Researcher: The target is a PTS EIIB type-3 domain-containing protein from unclassified Chloroflexota, possibly just one domain of it: MGASADSSAALRVIMVCAGGMSSSLVEGHIRQAAEAVGLALDLRSMSVFELERIDFGLAPAVDVILVAPQVRFLRRSVERRTAPAGIAVLSIEPMDFGMADGEAILHKLLTATGRAPAARA

The starting design is a 94-residue minibinder: SPEREKRRVISIILHVWDYITNEIEEEFEREEEEEEFEEEEIEAFIRIFIRIDDLLYAVRNGLISPSSALILLIRIFIAAIRAIRAFRRRRRRR

Computed backbone of the complex, before any changes:
């Protein structure tokens, strides 16, 4: 009974980044990878300053925050802000972000959240 | 080959990115457990990382030669070191 809720609900992800050409491409590639494996994904990108304005007590639930390399130095600040809500915080490696490797980033997401990824092929 | 040189420059950019990130993270961890960071300081570091990301994008897409990219990377690195030093000086004076 409890396991079915996890498989039917969209994975809710916020990517914290600084913007720019790489961020838009990375976001699109993650969505494409999720679509290819049939994962329901609700992905939003925002700046660290936009994230500061979110009241996680009132906002929709968030499962994971991805921290782009441009703002990795702020990871602890993000963790402090989101710890009361129990939200997982993951860093994106510069290689994956700079090469816009959406499949690698999605794999990290699925591994961290315990969702069963389709065989990566 | 042009592709091998491009891959080598991309690798160098990524190593510099990682190095600068680790240095800034250490400063935030070492000195600021109880102090608030000013938005201006955060924005300065973010701008440095945006320049690195834009440089990587430019090399990856053939918008800049590998040699020009290395020159710009050196300039970004110097800017990063200066920003870290300015951050350290401000914290000591406070």
């Amino acid at each position: 009974m409890g396991a079915s809720a996890d498989s039917s609900a969209a994975l809710r992800v916020i990517m914290v980044c600084a913007g720019g050409m790489s961020s838009s491409l990375v976001e699109g590639h993650i969505r494409q990878a999720a679509e290819a494996v049939g994962l329901a994904l609700d992905l939003r990108s925002m700046s660290v300053f936009e994230l500061e304005r979110i009241d996680f007590g009132l906002a929709p639930a968030v499962d994971v925050i991805l921290v782009a390399p441009q703002v990795r130095f702020l990871r602890r600040s993000v963790e402090r802000r989101t710890a009361p809500a129990g939200i997982a915080v993951l860093s994106i490696e510069p290689m994956d972000f700079g090469m816009a490797d959406g499949e690698a980033i999605l794999h990290k997401l699925l591994t961290a959240t315990g969702r069963a990824p389709a065989a990566r092929a | 080959s042009p592709e091998r040189e491009k891959r080598r420059v991309i690798s160098i950019i990524l190593h510099v990115w990682d190095y600068i990130t680790n240095e800034i993270e250490e400063e935030f961890e070492r000195e600021e457990e109880e102090e608030e960071f000013e938005e201006e300081e955060i924005e300065a570091f973010i701008r440095i990382f945006i320049r690195i990301d834009d440089l990587l994008y430019a090399v990856r897409n053939g918008l800049i030669s590998p040699s020009s990219a290395l020159i710009l990377l050196i300039r970004i690195f110097i800017a990063a070191i200066r920003a870290i030093r300015a951050f350290r000086r401000r914290r000591r004076r406070r």

Where do they meet?

Modeller: Binder helices 1 and 2 cover a target surface that includes Ala18, Phe49, the stretch from Pro69 to Arg76, and Pro94 and Met95. All structures and outcomes here are computed, and none is measured. Each mutant is compared with the reference, the best design so far.

Researcher: What happens with Leu14 to Trp and Thr21 to Trp, both in binder helix 1?

Modeller: The predicted loss is large. Trp14 keeps target Pro94 but trades Met95 for Pro69, while Trp21 hydrogen-bonds to the backbone of target Arg72 and reaches Phe73. However, binder Asn22 and Glu25 lose their polar links to Arg72. The bulky rings may disturb the helix's fit, though neither can be blamed individually.

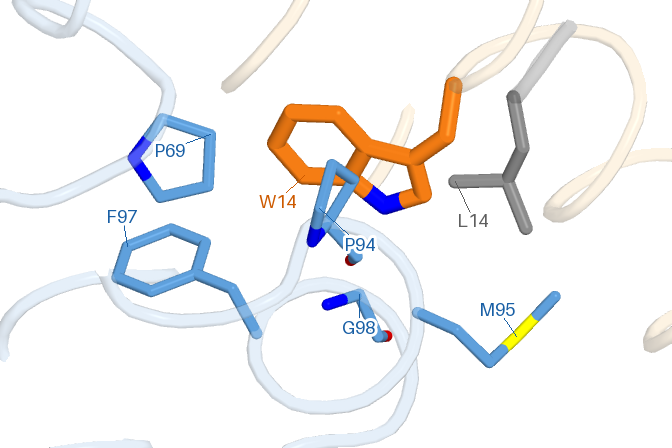
Leu14 to Trp near target Pro69, Pro94 and Met95, with the old side chain gray, the new one orange and target residues blue. The close-ups each come from a single predicted structure, whose polar contacts are dashed; the description keeps to bonds found in a majority of the models.

Researcher: And Phe45 to Trp with Ile46 to Val, in helix 2?

Modeller: That pair is computed to be unfavorable. Trp45 rests on target Phe73, as the phenylalanine does. The shorter Val46 leaves target Val71 and Phe73 for Ala18. Either altered fit could be responsible.

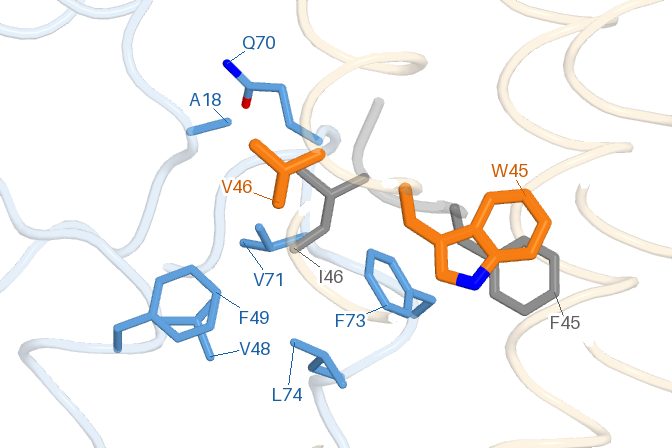
Phe45 to Trp and Ile46 to Val, with target Ala18, Val71 and Phe73.

Researcher: What about Glu39 to Leu with Ile42 to Val?

Modeller: Predicted affinity is about the same. Leu39 keeps the contact with target Phe49, and Val42 moves to that ring from Phe73 and Leu74. Binder Asp18 loses its salt bridge to target Arg72. More hydrophobic contact around target Phe49 brings no net benefit here.

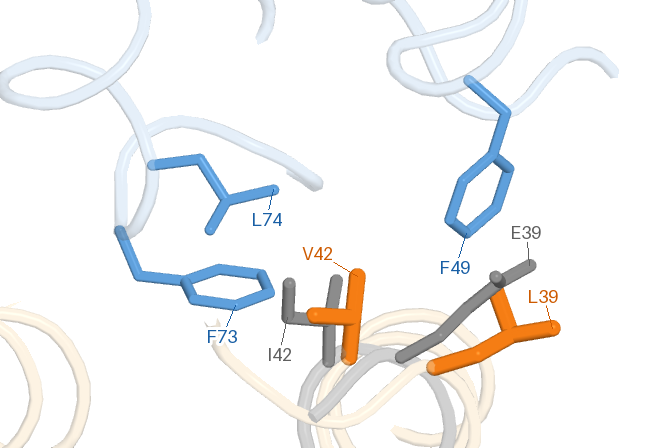
Glu39 to Leu and Ile42 to Val, with target Phe49, Phe73 and Leu74.

Researcher: Suppose we take Leu14 to Lys and Glu43 to Lys.

Modeller: The mutant comes out behind in the prediction. Lys14 retains target Met95 but loses Pro94, and Lys43 gives up the contact with target Phe49. The binder shifts, adding contacts to Gln70 and Met95 while its Asn22 and Glu25 lose their bonds to Arg72. A charge may suit the nonpolar patch by position 14 poorly, but that mutation is not isolated.

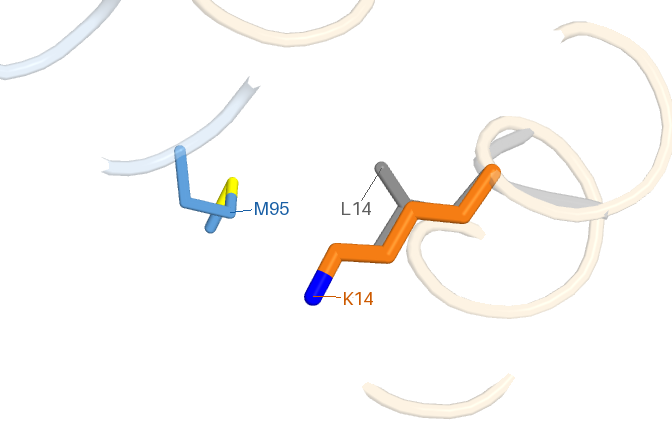
Leu14 to Lys beside target Met95, with the old binder overlaid on the new pose.

Researcher: How does Glu29 to Ala fare, in helix 1?

Modeller: The prediction is essentially unchanged. Glu29 lies against target Arg76, which alanine only grazes, so that contact seems to contribute little in this design.

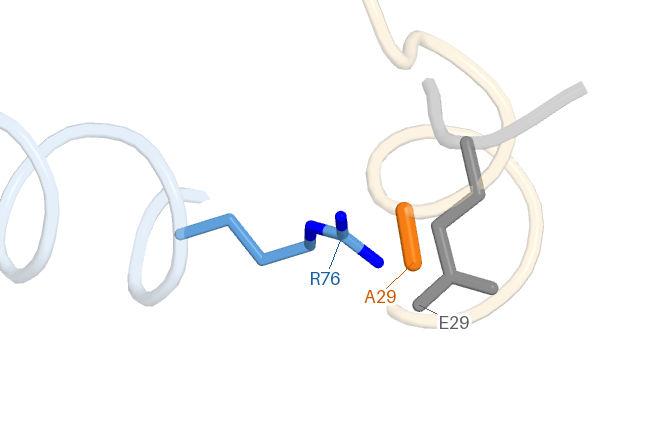
Glu29 to Ala beside target Arg76.

Researcher: What do Ile42 to Leu and Phe45 to Ile do?

Modeller: They are predicted to destabilize the complex. Both still touch target Phe73, though position 42 loses Leu74. The neutral Val42 mutant loses Leu74 too, so removal of the aromatic ring at 45 is a plausible, unproven cause.

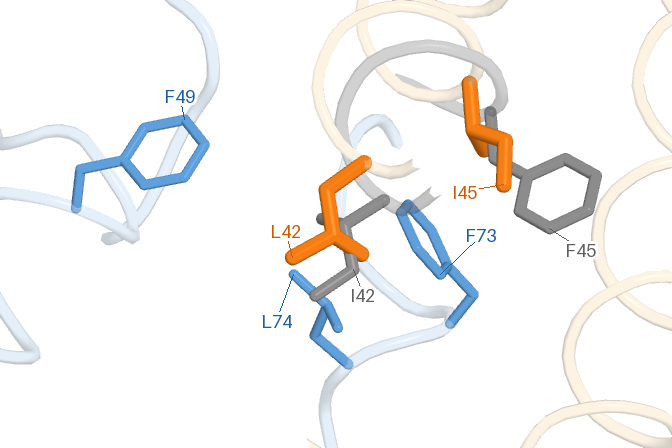
Ile42 to Leu and Phe45 to Ile, with target Phe49, Phe73 and Leu74.

Researcher: And Phe45 to Leu together with Ile46 to Phe?

Modeller: Predicted affinity decreases. Leu45 stays on target Phe73, and Phe46 adds target Val48, Phe49 and Leu74 to the isoleucine's partners. Binder Asp53 also gains a hydrogen bond to the backbone of target Met21. The extra contacts don't explain the loss. Phe46 may crowd the site, or the ring at 45 may be missed.

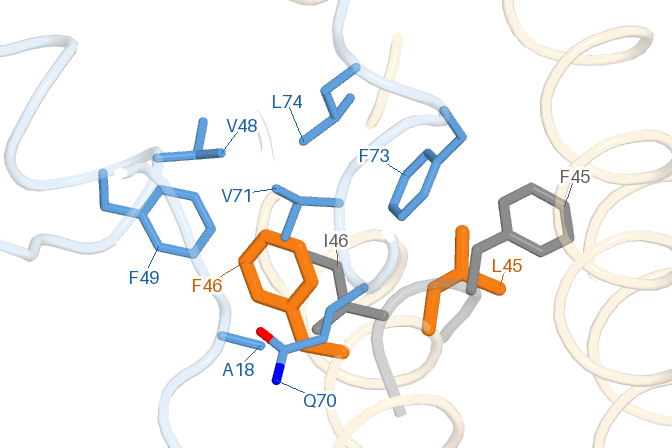
Phe45 to Leu and Ile46 to Phe, with target Val48, Phe49, Val71, Phe73 and Leu74.

Researcher: What comes of Ile24 to Leu with Tyr57 to Asp?

Modeller: There is little predicted difference. Leu24 preserves helix 1's contact with target Phe73, and Asp57 still touches target Met21, although binder Arg60 leaves Met99. The tyrosine ring appears dispensable.

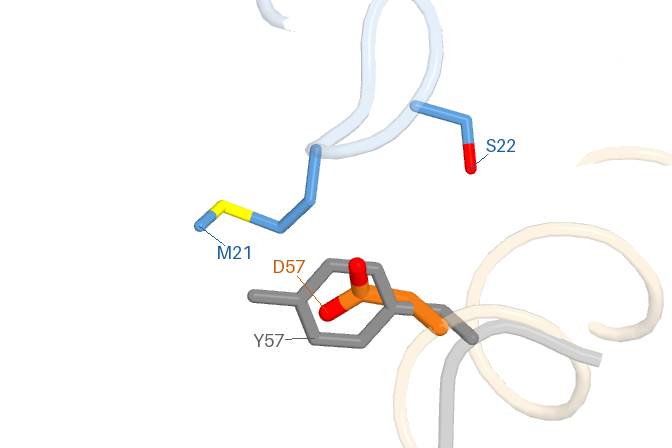
Tyr57 to Asp near target Met21 and Ser22.

Researcher: How about Ile46 to Thr with Ile74 to Arg?

Modeller: This mutant is level with the reference in the prediction. Thr46 keeps target Phe73 but loses Val71, and binder position 74, in helix 3, has no lasting target contact before or after. Binder Phe37 replaces Phe28 on Phe73, and Glu36 gains polar links to target Ser77 and Arg80. These changes may offset one another.

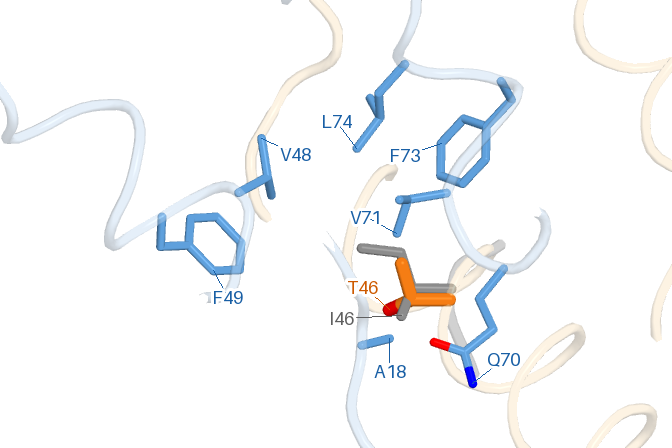
Ile46 to Thr, with target Ala18, Val71 and Phe73.

Researcher: What does Leu14 to Tyr do alone?

Modeller: It is computed to be neutral. Tyrosine keeps target Pro94 and Met95 and adds a hydrogen bond to the Pro94 backbone, while binder Leu56 loses Gly98. A ring fits here, but the added bond yields no overall advantage.

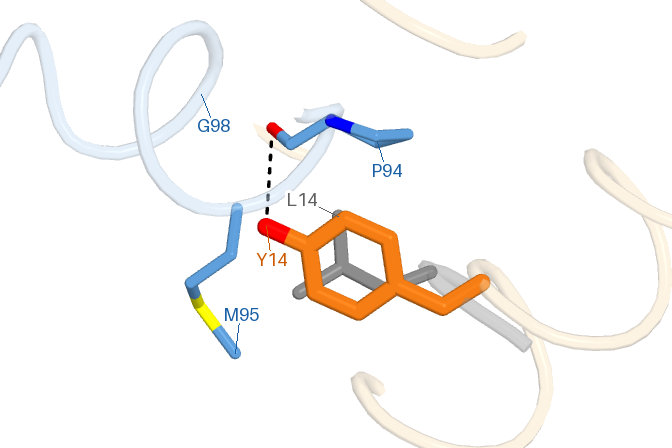
Leu14 to Tyr near target Pro94, Met95 and Gly98.

Researcher: And Glu39 to Arg with Ile46 to Thr?

Modeller: That gives a predicted gain, and the mutant becomes the reference. Arg39 lies on target Phe49, as the glutamate does, while Thr46 only brushes Ala18, Val71 and Phe73. Binder Phe37 picks up target Phe73 and Leu74 as Phe28 leaves Phe73. Arginine can pair well with an aromatic ring, which might help, but the two mutations arrive together.

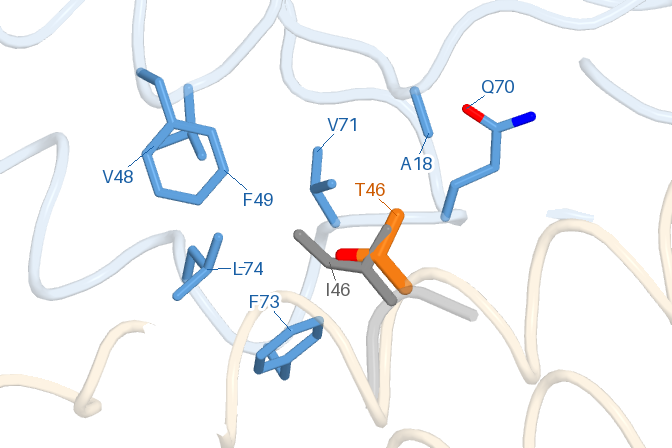
Ile46 to Thr, with target Ala18, Phe49, Val71 and Phe73.

Researcher: What is the effect of Asp53 to Ile, in helix 2?

Modeller: It is predicted to stabilize the complex and is carried forward. The aspartate's hydrogen bond to target Ser22 gives way to packing against Pro69, Gln70 and Pro94. The binder repositions: its Trp17 gains a hydrogen bond to the Pro69 backbone and touches Arg72, and Phe28 reaches Arg80, while Leu14 loses Met95 and Asp18 its bridge to Arg72. The proline rings probably suit a hydrophobic neighbor better than a carboxylate, which is costly to strip of water.

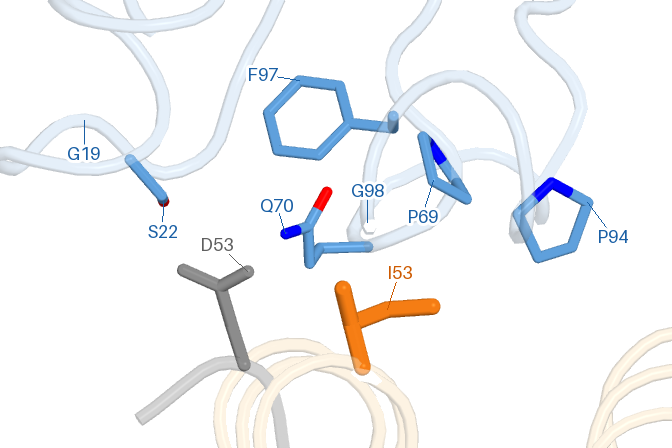
Asp53 to Ile, with target Ser22, Pro69, Gln70 and Pro94.

Researcher: What about Trp17 to Tyr with Ile24 to Val?

Modeller: Predicted affinity increases, so both mutations join the reference. Tyr17 keeps the backbone bond to target Pro69 and the packing on Pro69, Arg72 and Pro94, and Val24 stays on Phe73. Binder Leu14 regains Met95, and Asp18 its salt bridge to Arg72. Binder Glu25 trades its own Arg72 bridge for contact with Arg76, and Phe28 leaves Arg80. Smaller side chains may let helix 1 seat better, though their shares can't be separated.

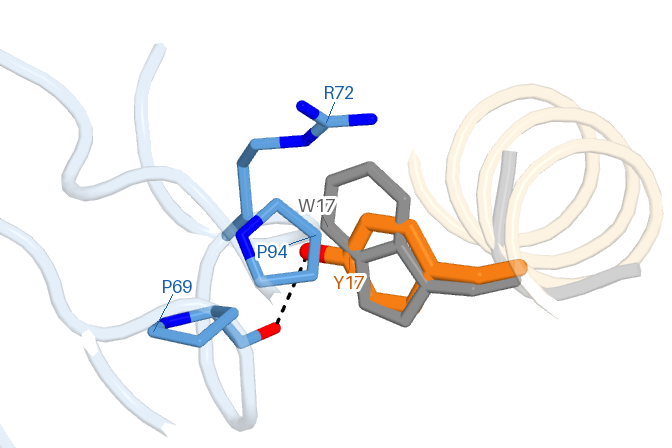
Trp17 to Tyr, with target Pro69, Arg72 and Pro94.

Researcher: How does Glu29 to Asp compare?

Modeller: The prediction hardly moves. In this reference Glu29 forms salt bridges with target Arg76 and Arg80, and the shorter acid preserves them.

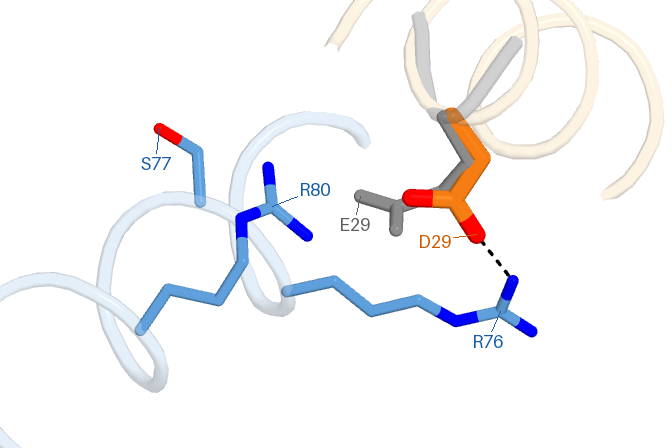
Glu29 to Asp near target Arg76 and Arg80.

Researcher: And its neighbor, Phe28 to Val?

Modeller: Predicted affinity holds steady. Valine keeps target Phe73 but loses Leu74, and binder Glu43 leaves target Phe49. A smaller hydrophobic side chain seems sufficient here.

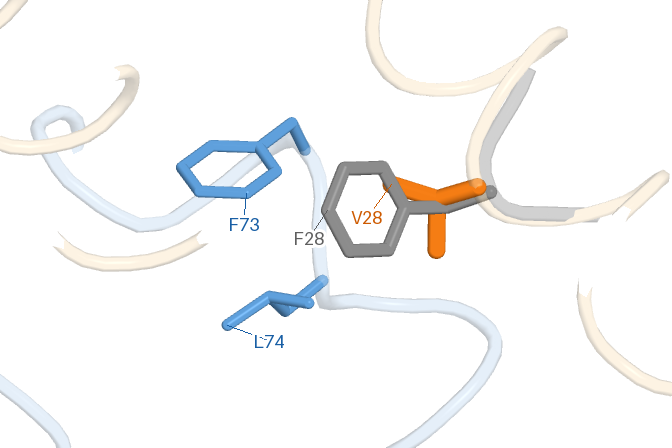
Phe28 to Val beside target Phe73 and Leu74.

Researcher: What happens with Ile50 to Thr, in helix 2?

Modeller: Neither a gain nor a loss is predicted. Isoleucine touches target Ala18 and Gln70, whereas threonine just skims Gln70, suggesting that this packing adds little.

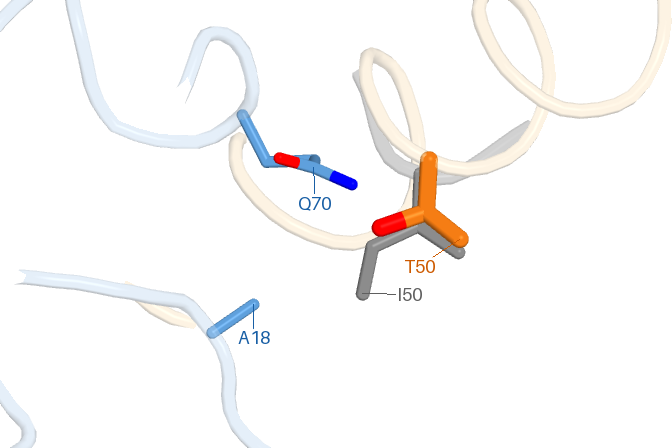
Ile50 to Thr near target Ala18 and Gln70.

Researcher: Suppose we reverse an earlier mutation, with Thr46 to Ile.

Modeller: It ties with the reference in the prediction. Thr46 now rests on target Ala18, while isoleucine returns to Val71 and Phe73. Their equivalence hints that Arg39 matters more to the earlier paired gain, although the surrounding design has changed.

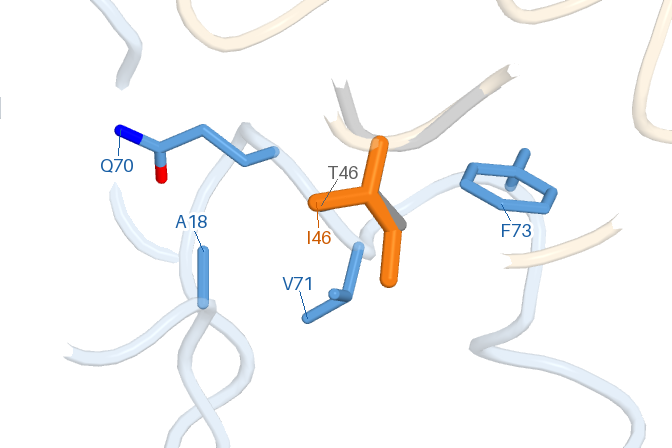
Thr46 to Ile, with target Ala18, Val71 and Phe73.

Researcher: What does Ile42 to Lys do?

Modeller: It is computed to be unfavorable. Lysine keeps the contacts with target Phe49 and Leu74 and even adds a salt bridge to Glu52. The likely cost is placing a charge between nonpolar side chains, which the bridge may not repay.

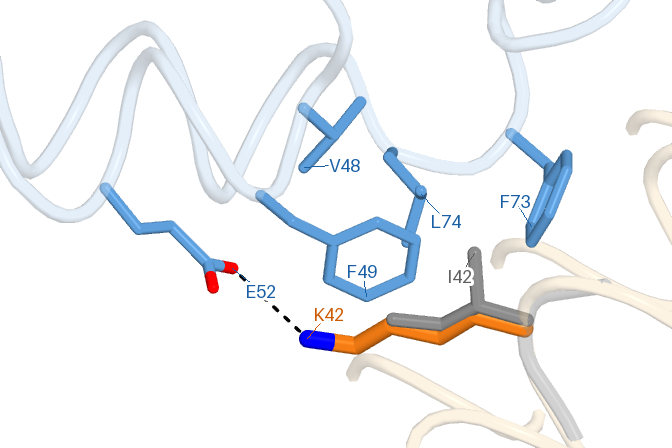
Ile42 to Lys, with target Phe49, Glu52 and Leu74.

Researcher: And Arg39 to Lys with Arg60 to Lys?

Modeller: The pair leaves predicted affinity much as it is. Lys39 stays on target Phe49 and Lys60 on Met95 and Met99, although binder Glu43 loses target Phe49. Either long, basic side chain seems to serve.

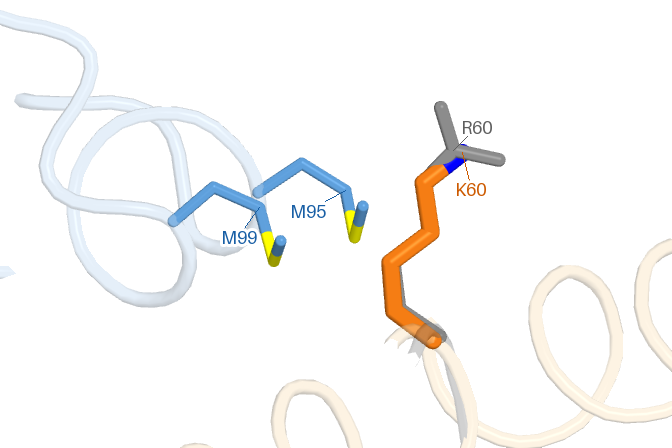
Arg60 to Lys beside target Met95 and Met99.

Researcher: Which design is best overall?

Modeller: The one carrying Trp17 to Tyr, Ile24 to Val, Glu39 to Arg, Ile46 to Thr and Asp53 to Ile. Its predicted gain over the start is large, and its interface is modelled with confidence.

Its sequence is: SPEREKRRVISIILHVYDYITNEVEEEFEREEEEEEFEREEIEAFTRIFIRIIDLLYAVRNGLISPSSALILLIRIFIAAIRAIRAFRRRRRRR

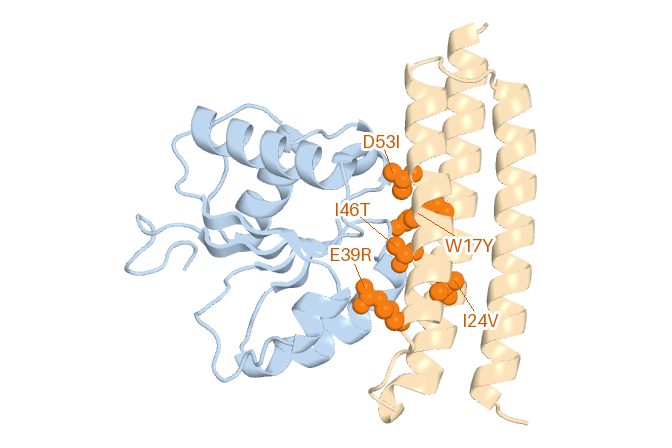
The final complex, with the target pale blue, the binder pale orange and side chains that differ from the start as orange spheres.

Researcher: What does this target want from a binder?

Modeller: The predictions favor hydrophobic packing on two patches, bordered by polar contacts. At target Pro69, Gln70 and Pro94, the clearest lesson is isoleucine over aspartate at binder position 53. Beside it, they favor an aromatic at 17 that bonds to the Pro69 backbone, with leucine or tyrosine at 14.

The other patch, target Phe49, Phe73 and Leu74, is covered by binder Val24, Phe28, Ile42, Phe45 and Phe49. The predictions favor keeping 42 nonpolar and retaining Phe45, although every unfavorable replacement at 45 comes with another mutation. Binder position 39 takes arginine or lysine, and 46 takes threonine or isoleucine. Acids on helix 1 complement target Arg72, Arg76 and Arg80, while binder positions 28, 29, 50 and 57 tolerate smaller residues.

The predictions argue against lysine at 42, paired tryptophans at 14 and 21, and paired lysines at 14 and 43. An added salt bridge or wider contact is no assurance of a predicted gain if the side chain suits its surroundings poorly.